Client: My target is the putative catalytic core domain of a MazG NTP pyrophosphohydrolase from Pseudomonadota, and my binder is an 83-residue minibinder.

Target: MTDPKFIELIEAATKEAEKAMLKFPQPNYVLLKIAEEAGEVVKEGVHCSEGRGDYKNLKTEITQVIAMLYRLHQEGDQTIGLEPIKNF

Starting binder: SQLERNQEEAARLIGQIIELGGRLSDPDYEAFKAEFNAVLADWDAWKAANPGIDPKSEAFLQKVAEMLQKVQVVVDKHLALLQ

Computed backbone of the complex, before any changes:
């Protein structure tokens, strides 16, 4: 049974990704941005585990990574000729 | 080909950026982010100045290579802090 809190997070991430796709259309560096957002998740995750982070910020960073992964799925990355993943 | 070289450089940069996220201090990663996003802002400006450019064209592939090199300079600067 899927956790409704996770579904809510996925939906928020999808909406953010759709806004970004309209505002910053391809070609764009989707894979490089995924790497940068992953770094932010790792850093805030460690902060939270050490008792000096903010779980709200961690949730925001997770949402941003999911948004970029959704964008990768929908559009690929035209700067390196990567086709939309949904086509496979 | 230039596309293949761009793909290889992007893959290398991706691994290095992830390493920076895991190893830089918080202030150093924030400085990296600011510089990284400034390079991406230059890319956005170039796109606005070159609407409709063919992503298979030599001009596009060379511009991507140029921007990847600018990101590499930023990444190298911040990797040096780990030495």
């Amino acid at each position: 049974m899927t956790d409704p809190k996770f579904i809510e997070l996925i939906e928020a991430a999808t909406k953010e990704a759709e806004k970004a796709m309209l505002k910053f259309p391809q070609p764009n560096y989707v894979l490089l941005k995924i790497a940068e957002e992953a770094g932010e998740v790792v850093k805030e995750g460690v902060h939270c585990s050490e008792g000096r982070g903010d779980y709200k910020n961690l949730k925001t960073e997770i949402t941003q990574v999911i948004a970029m992964l959704y964008r990768l799925h929908q559009e690929g990355d035209q700067t390196i000729g990567l086709e939309p993943i949904k086509n496979f | 080909s230039q596309l293949e070289r761009n793909q290889e450089e992007a893959a290398r940069l991706i691994g290095q950026i992830i390493e920076l996220g895991g190893r830089l201090s918080d202030p150093d990663y924030e400085a990296f982010k600011a510089e990284f996003n400034a390079v991406l802002a230059d890319w956005d400006a170039w796109k606005a100045a070159n609407p409709g450019i063919d992503p298979k064209s030599e001009a596009f592939l060379q511009k991507v290579a140029e921007m990847l090199q600018k990101v590499q300079v930023v990444v190298d600067k911040h990797l040096a802090l780990l030495q």

Where do they meet?

Consultant: The site combines a helical face of the target, including Leu32, Ala35, Glu36, Glu40 and Lys43, with loops carrying Pro27, Tyr29, Thr79 and Ile80. Every structure here is modelled, and every binding verdict is a prediction from that model rather than a measurement. Each design mutates the template, meaning the best binder so far.

Client: What is your verdict on Leu3Trp with Phe36Tyr: a help, a hindrance, or neither?

Consultant: A predicted hindrance. Binder Leu3 rests against target Ile80, whereas the bulkier tryptophan only grazes it. The new tyrosine hydrogen-bonds to the backbone of target Leu32, but gives up phenylalanine's packing against Leu32 and Lys33. Either loss could matter.

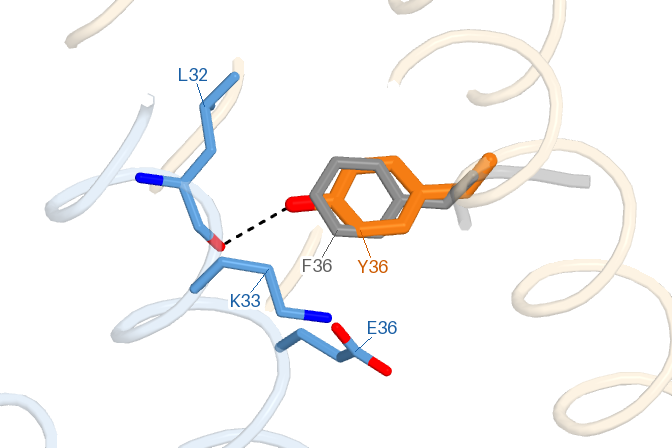
Phe36Tyr is shown with the old side chain gray, the new one orange, and target Leu32, Lys33 and Glu36 blue. Only one of the repeated predictions is pictured each time, with dashes for its possible hydrogen bonds; the description keeps to bonds found in a majority of the models.

Client: Is Asn6Ile with Gln7Ile an improvement or a regression?

Consultant: A predicted regression. Binder Asn6 hardly reaches the target, but Gln7 hydrogen-bonds to the backbone of target Ile80, which an isoleucine side chain cannot do. That explanation is tentative, because this design's placement is too uncertain to read contacts from.

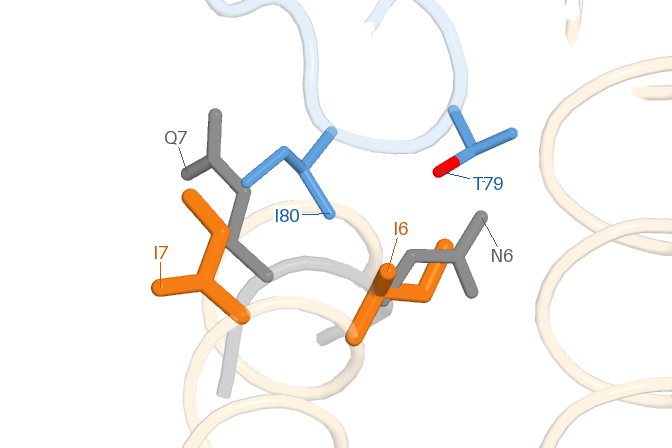
Gln7Ile and Asn6Ile are shown beside target Thr79 and Ile80.

Client: Suppose Gly21Leu and Phe36Tyr are present. Is the binder poorer?

Consultant: No, it is predicted to be about as good, so the template stays. The leucine adds packing from the first helix onto target Glu36 and Gly39, while the tyrosine again trades packing for a hydrogen bond. Binder Ile17 also loses target Ala35, so gains and losses may cancel.

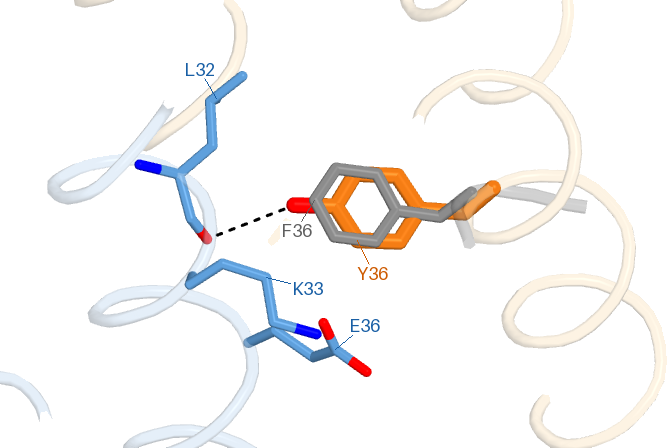
Phe36Tyr is shown with target Leu32, Lys33 and Glu36.

Client: What happens to binding with Gln7Arg and Ile14Ala?

Consultant: It is predicted to go up, and this becomes the template. Arginine keeps glutamine's packing and backbone hydrogen bond at target Ile80. Alanine, further along the first helix, gives up packing against target Leu31 and Ala35. These contacts do not explain the gain, and neither mutation can take sole credit.

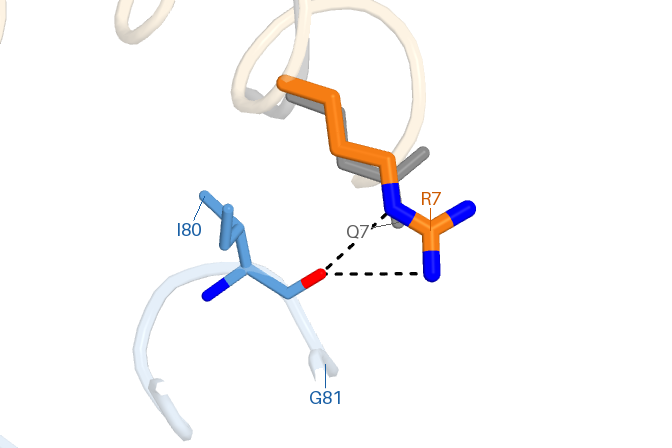
Gln7Arg is shown beside target Ile80 and Gly81.

Client: Does Gly22Ala help, hinder, or neither?

Consultant: Neither, really, in the prediction, so it is not kept. Glycine only brushes target Val42, and the added methyl group makes just glancing contact with Gly39 and Val42.

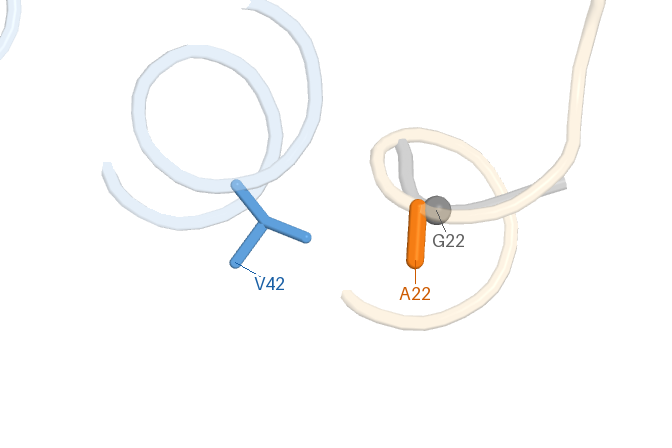
Gly22Ala is shown near target Val42.

Client: Is Ile17Val with Trp43Arg an improvement or a regression over the template?

Consultant: A computed regression. Valine retains the contacts with target Ala35 and Glu36. On the second helix, arginine preserves tryptophan's hydrogen bond to the backbone of target Pro27 and still meets Tyr29, but no longer packs against Pro27 or Thr79. Losing the broad ring is the likelier cause.

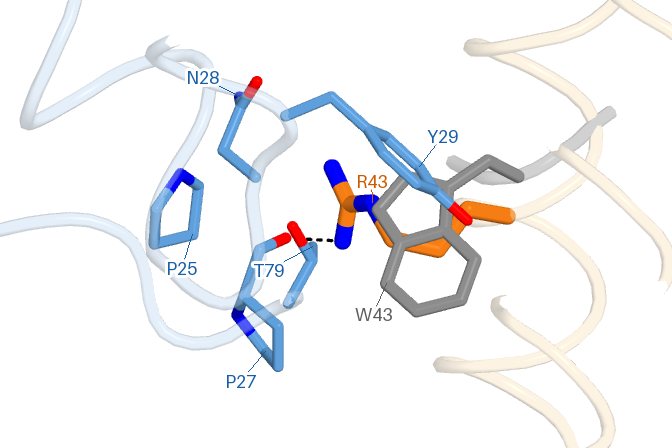
Trp43Arg is shown among target Pro25, Pro27, Asn28, Tyr29 and Thr79.

Client: Would Arg7His with Asp26Phe make a poorer binder?

Consultant: Yes, a poorer one is predicted. Histidine still lies against target Ile80 but lacks the backbone hydrogen bond. Binder Asp26 has a salt bridge to target Lys43 and a hydrogen bond to His47, which phenylalanine replaces with packing alone. Both mutations remove polar pairings, so either may be responsible.

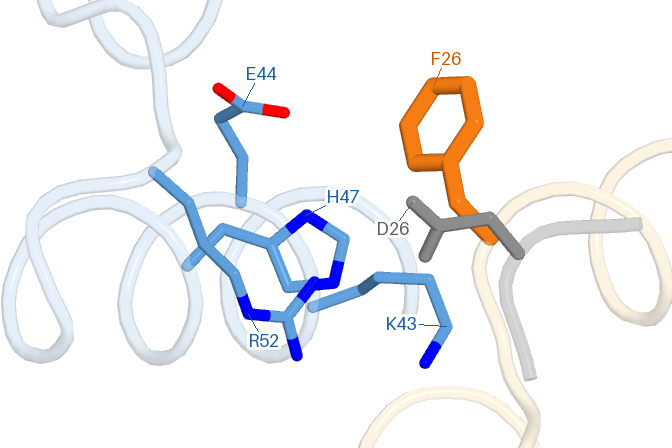
Asp26Phe is shown with target Lys43, Glu44, His47 and Arg52.

Client: What does Leu24Val do to binding?

Consultant: It is expected to stay put, and the template is unchanged. This binder loop residue loses its backbone hydrogen bond to target Lys43 and finds no lasting substitute, suggesting that the bond is dispensable.

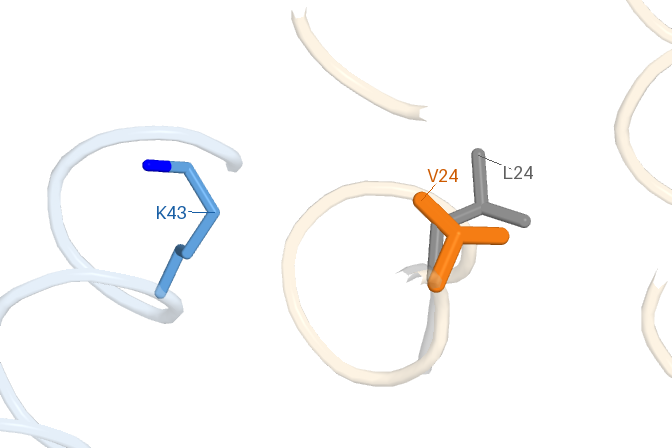
Leu24Val is shown near target Lys43.

Client: And your verdict on Asn6Asp?

Consultant: Neither help nor hindrance is predicted, so it is set aside. Both side chains merely skim target Ile80, and the new negative charge finds no partner on the target.

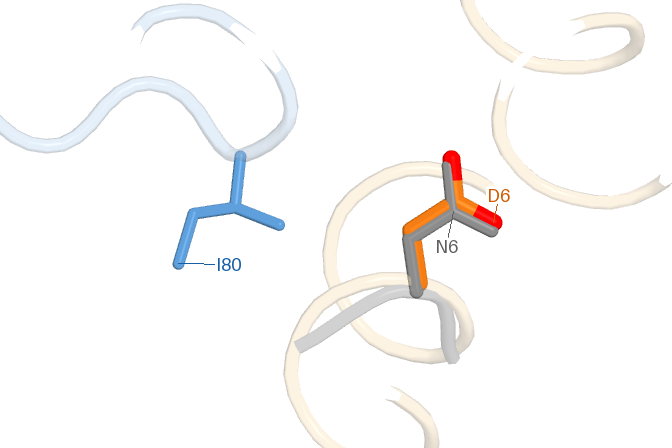
Asn6Asp is shown beside target Ile80.

Client: Is Asn6Leu with Met67Leu a step forward or back?

Consultant: Neither; it is modelled on par and is not adopted. Binder position 6 remains peripheral, while leucine at 67, on the third helix, loses methionine's contact with target Tyr29. New contacts elsewhere, including binder Ile18 against target Ala38, may compensate.

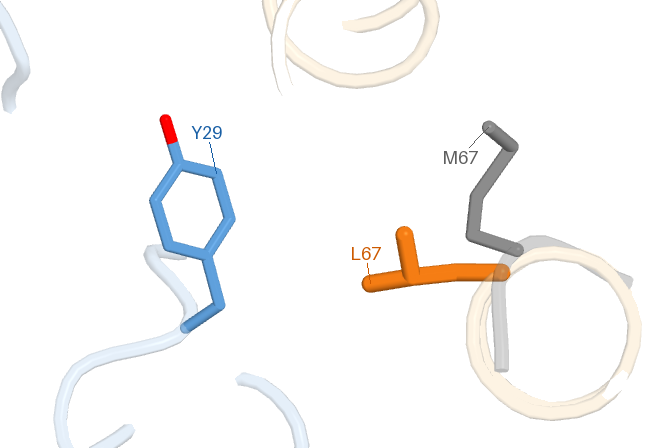
Met67Leu is shown with target Tyr29.

Client: Suppose the design carries Ser25Glu and Val64Leu. Does binding suffer?

Consultant: Yes, according to the prediction. The loop glutamate approaches target Lys43 and Arg52 without forming a salt bridge. Leucine keeps valine's contact with target Thr79 but loses Tyr29. Although binder Asp44 gains contacts, binder Trp43 loses its hold on target Pro27 and Thr79, so the larger leucine may disturb nearby packing.

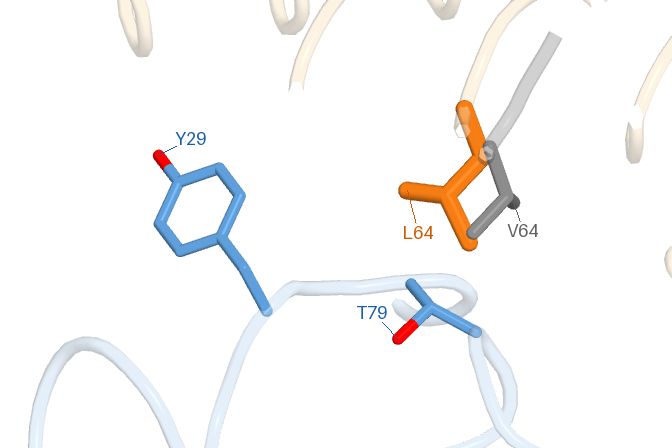
Val64Leu is shown with target Tyr29 and Thr79.

Client: What happens with Asp44Ser and Met67Phe?

Consultant: Predicted binding stays put, and so does the template. Phenylalanine reaches target Leu32 as well as methionine's partner, Tyr29. Serine exchanges aspartate's faint contact with target Phe24 for an equally faint one with Tyr29. Some second-helix packing against target Lys33 and Glu36 disappears, possibly offsetting a gain.

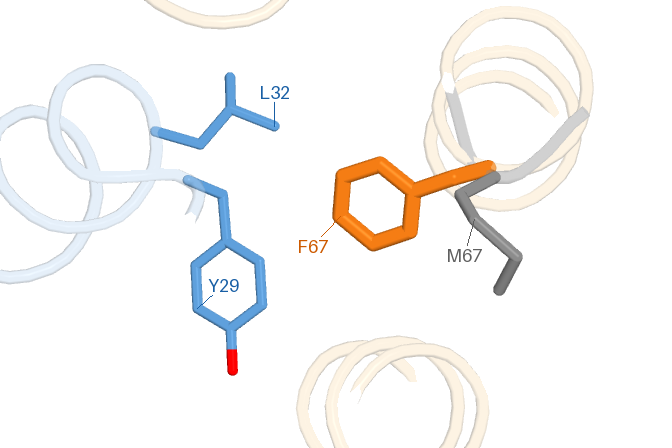
Met67Phe is shown with target Tyr29 and Leu32.

Client: Is Leu3Ile a help, a hindrance, or neither?

Consultant: Neither, as computed, so leucine stays. Both isomers sit against target Ile80, which seems to accept either shape of aliphatic neighbour.

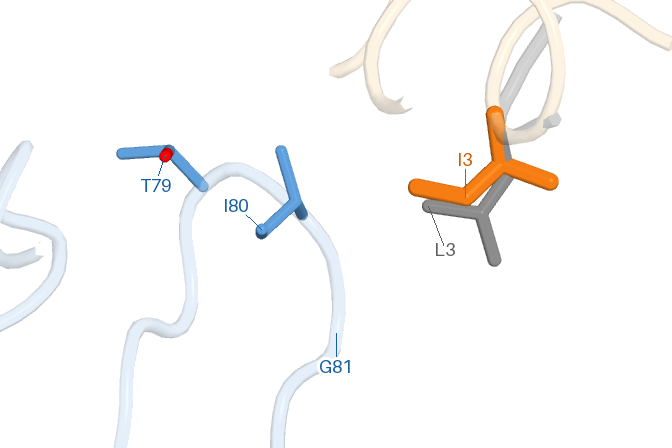
Leu3Ile is shown beside target Thr79, Ile80 and Gly81.

Client: Does Asn6Arg with Lys33Gly count as an improvement or a regression?

Consultant: A regression in predicted binding. The arginine stays at the fringe, near target Thr79 and Ile80. Glycine removes binder Lys33's salt bridge to target Glu40 and its packing along Glu36 and Glu40, and may also loosen the second helix. That makes it the likelier cause.

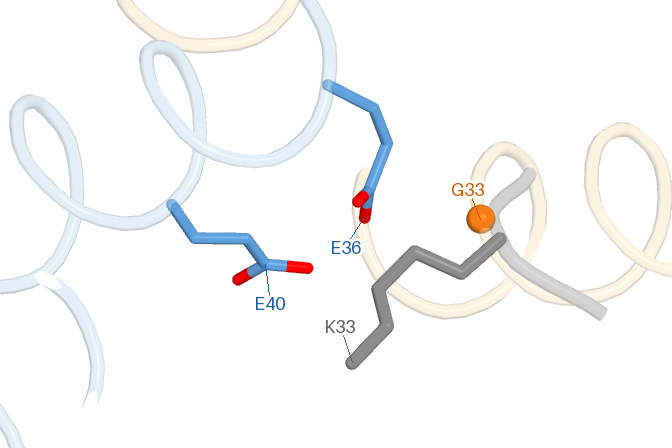
Lys33Gly is shown opposite target Glu36 and Glu40.

Client: With Leu3Trp and Trp43Lys, would the binder be poorer?

Consultant: Yes, far poorer in the prediction. Tryptophan at binder position 3 lies against target Ile80 and Gly81, but binder Arg7 loses its hydrogen bond there. Lysine at 43 touches target Asn28 and Tyr29, surrendering the Pro27 backbone bond and the packing against Pro27 and Thr79. A thin, flexible chain seems a poor substitute for the ring, though both mutations may contribute.

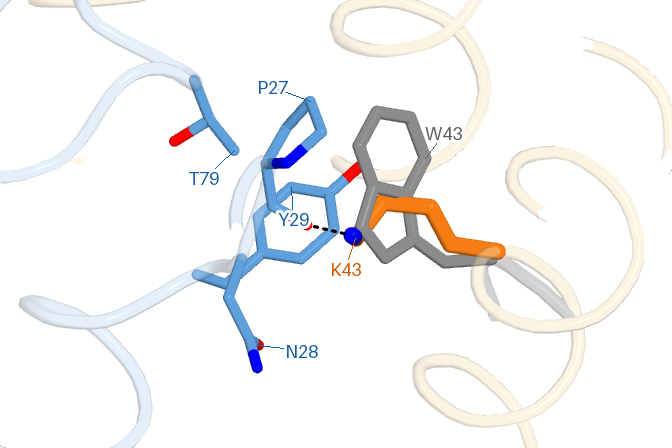
Trp43Lys is shown among target Pro27, Asn28, Tyr29 and Thr79.

Client: Where does binding go with Gly22Ala and Lys47Val?

Consultant: Up, by prediction, and both enter the template. Alanine still only brushes target Val42. Valine, on the second helix, drops lysine's hydrogen bonds to the backbone of target Pro25 and Pro27 but stays against Pro27. Since Gly22Ala alone is neutral, valine probably drives the gain, perhaps because a compact nonpolar group suits the proline ring.

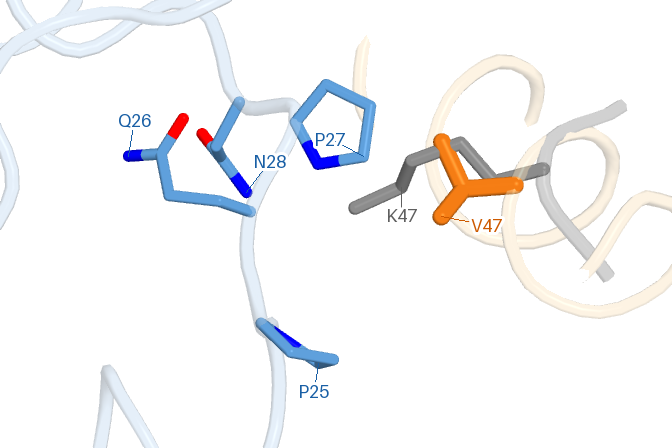
Lys47Val is shown beside target Pro25, Gln26, Pro27 and Asn28.

Client: How do you judge Leu3Ala with Ile17Trp?

Consultant: A large predicted hindrance. Alanine falls short of target Ile80, and binder Arg7 loses its hydrogen bond to that residue. Tryptophan meets target Ala35 and Glu36, as isoleucine does, but may be too bulky between the helices. Their effects cannot be separated.

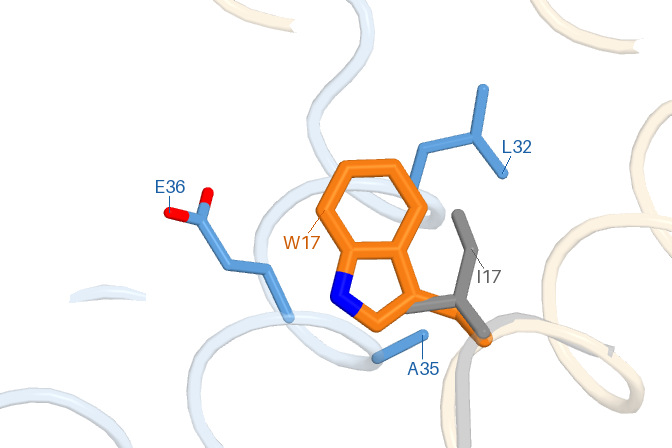
Ile17Trp is shown with target Leu32, Ala35 and Glu36.

Client: Is Met67Phe alone an improvement or a regression?

Consultant: A large predicted improvement, and it joins the template. Methionine contacts only target Tyr29, whereas the aromatic ring spans Tyr29 and Leu32. Binder Asp44 also gains packing and a hydrogen bond with target Tyr29, and the binder's own Tyr29 shifts its hydrogen bonding from target Glu36 to Glu40. Asp44Ser may mask this benefit in the earlier pairing, although that template also differs at positions 22 and 47.

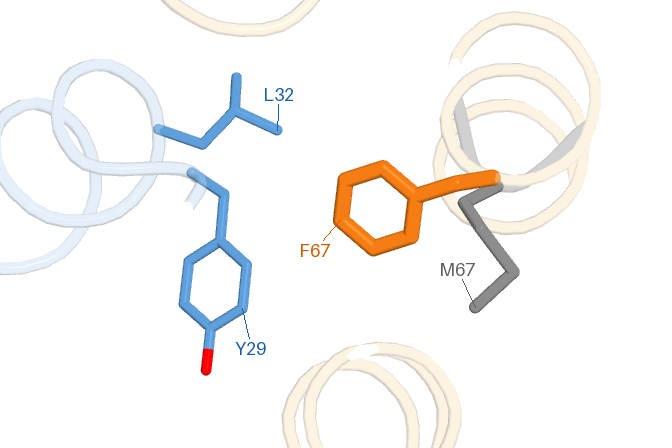
Met67Phe is shown beside target Tyr29 and Leu32.

Client: Which design is best overall?

Consultant: That one, carrying Gln7Arg, Ile14Ala, Gly22Ala, Lys47Val and Met67Phe. It is predicted to bind far better than the start, with a confidently modelled interface.

Its sequence: SQLERNREEAARLAGQIIELGARLSDPDYEAFKAEFNAVLADWDAWVAANPGIDPKSEAFLQKVAEFLQKVQVVVDKHLALLQ

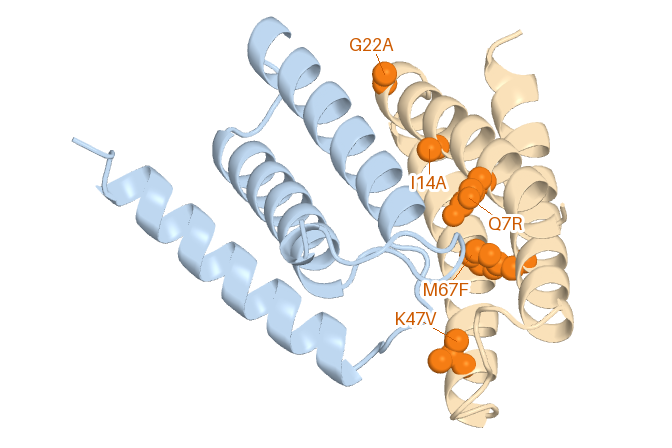
The whole complex is shown with the target pale blue, the binder pale orange, and side chains that differ from the start as orange spheres.

Client: So what does this target want from a binder?

Consultant: The predictions favor nonpolar cover over target Pro27, Tyr29, Leu32 and Thr79. The binder supplies it through aromatic Trp43, Phe60 and Phe67 and aliphatic Leu40, Val47 and Val64, with Asp44 adding a hydrogen bond. Phe67 has the clearest individual support.

Along the target helix, they favor complementary charges: binder Asp26 opposite target Lys43, and binder Lys33 opposite target Glu36 and Glu40. Binder Ile17, Ile18, Tyr29 and Phe36 pack alongside. At target Ile80, they favor leucine or isoleucine at binder position 3 and a long hydrogen-bond donor, such as arginine, at 7. Binder positions 6, 22 and 24 tolerate small changes.

The things to avoid are inferred from paired mutations, so they are less certain: replacing binder Trp43 with a flexible cation, removing the charges at 26 or 33, losing the hydrogen bond from 7, enlarging 17 or 64, and making position 3 very small or very bulky.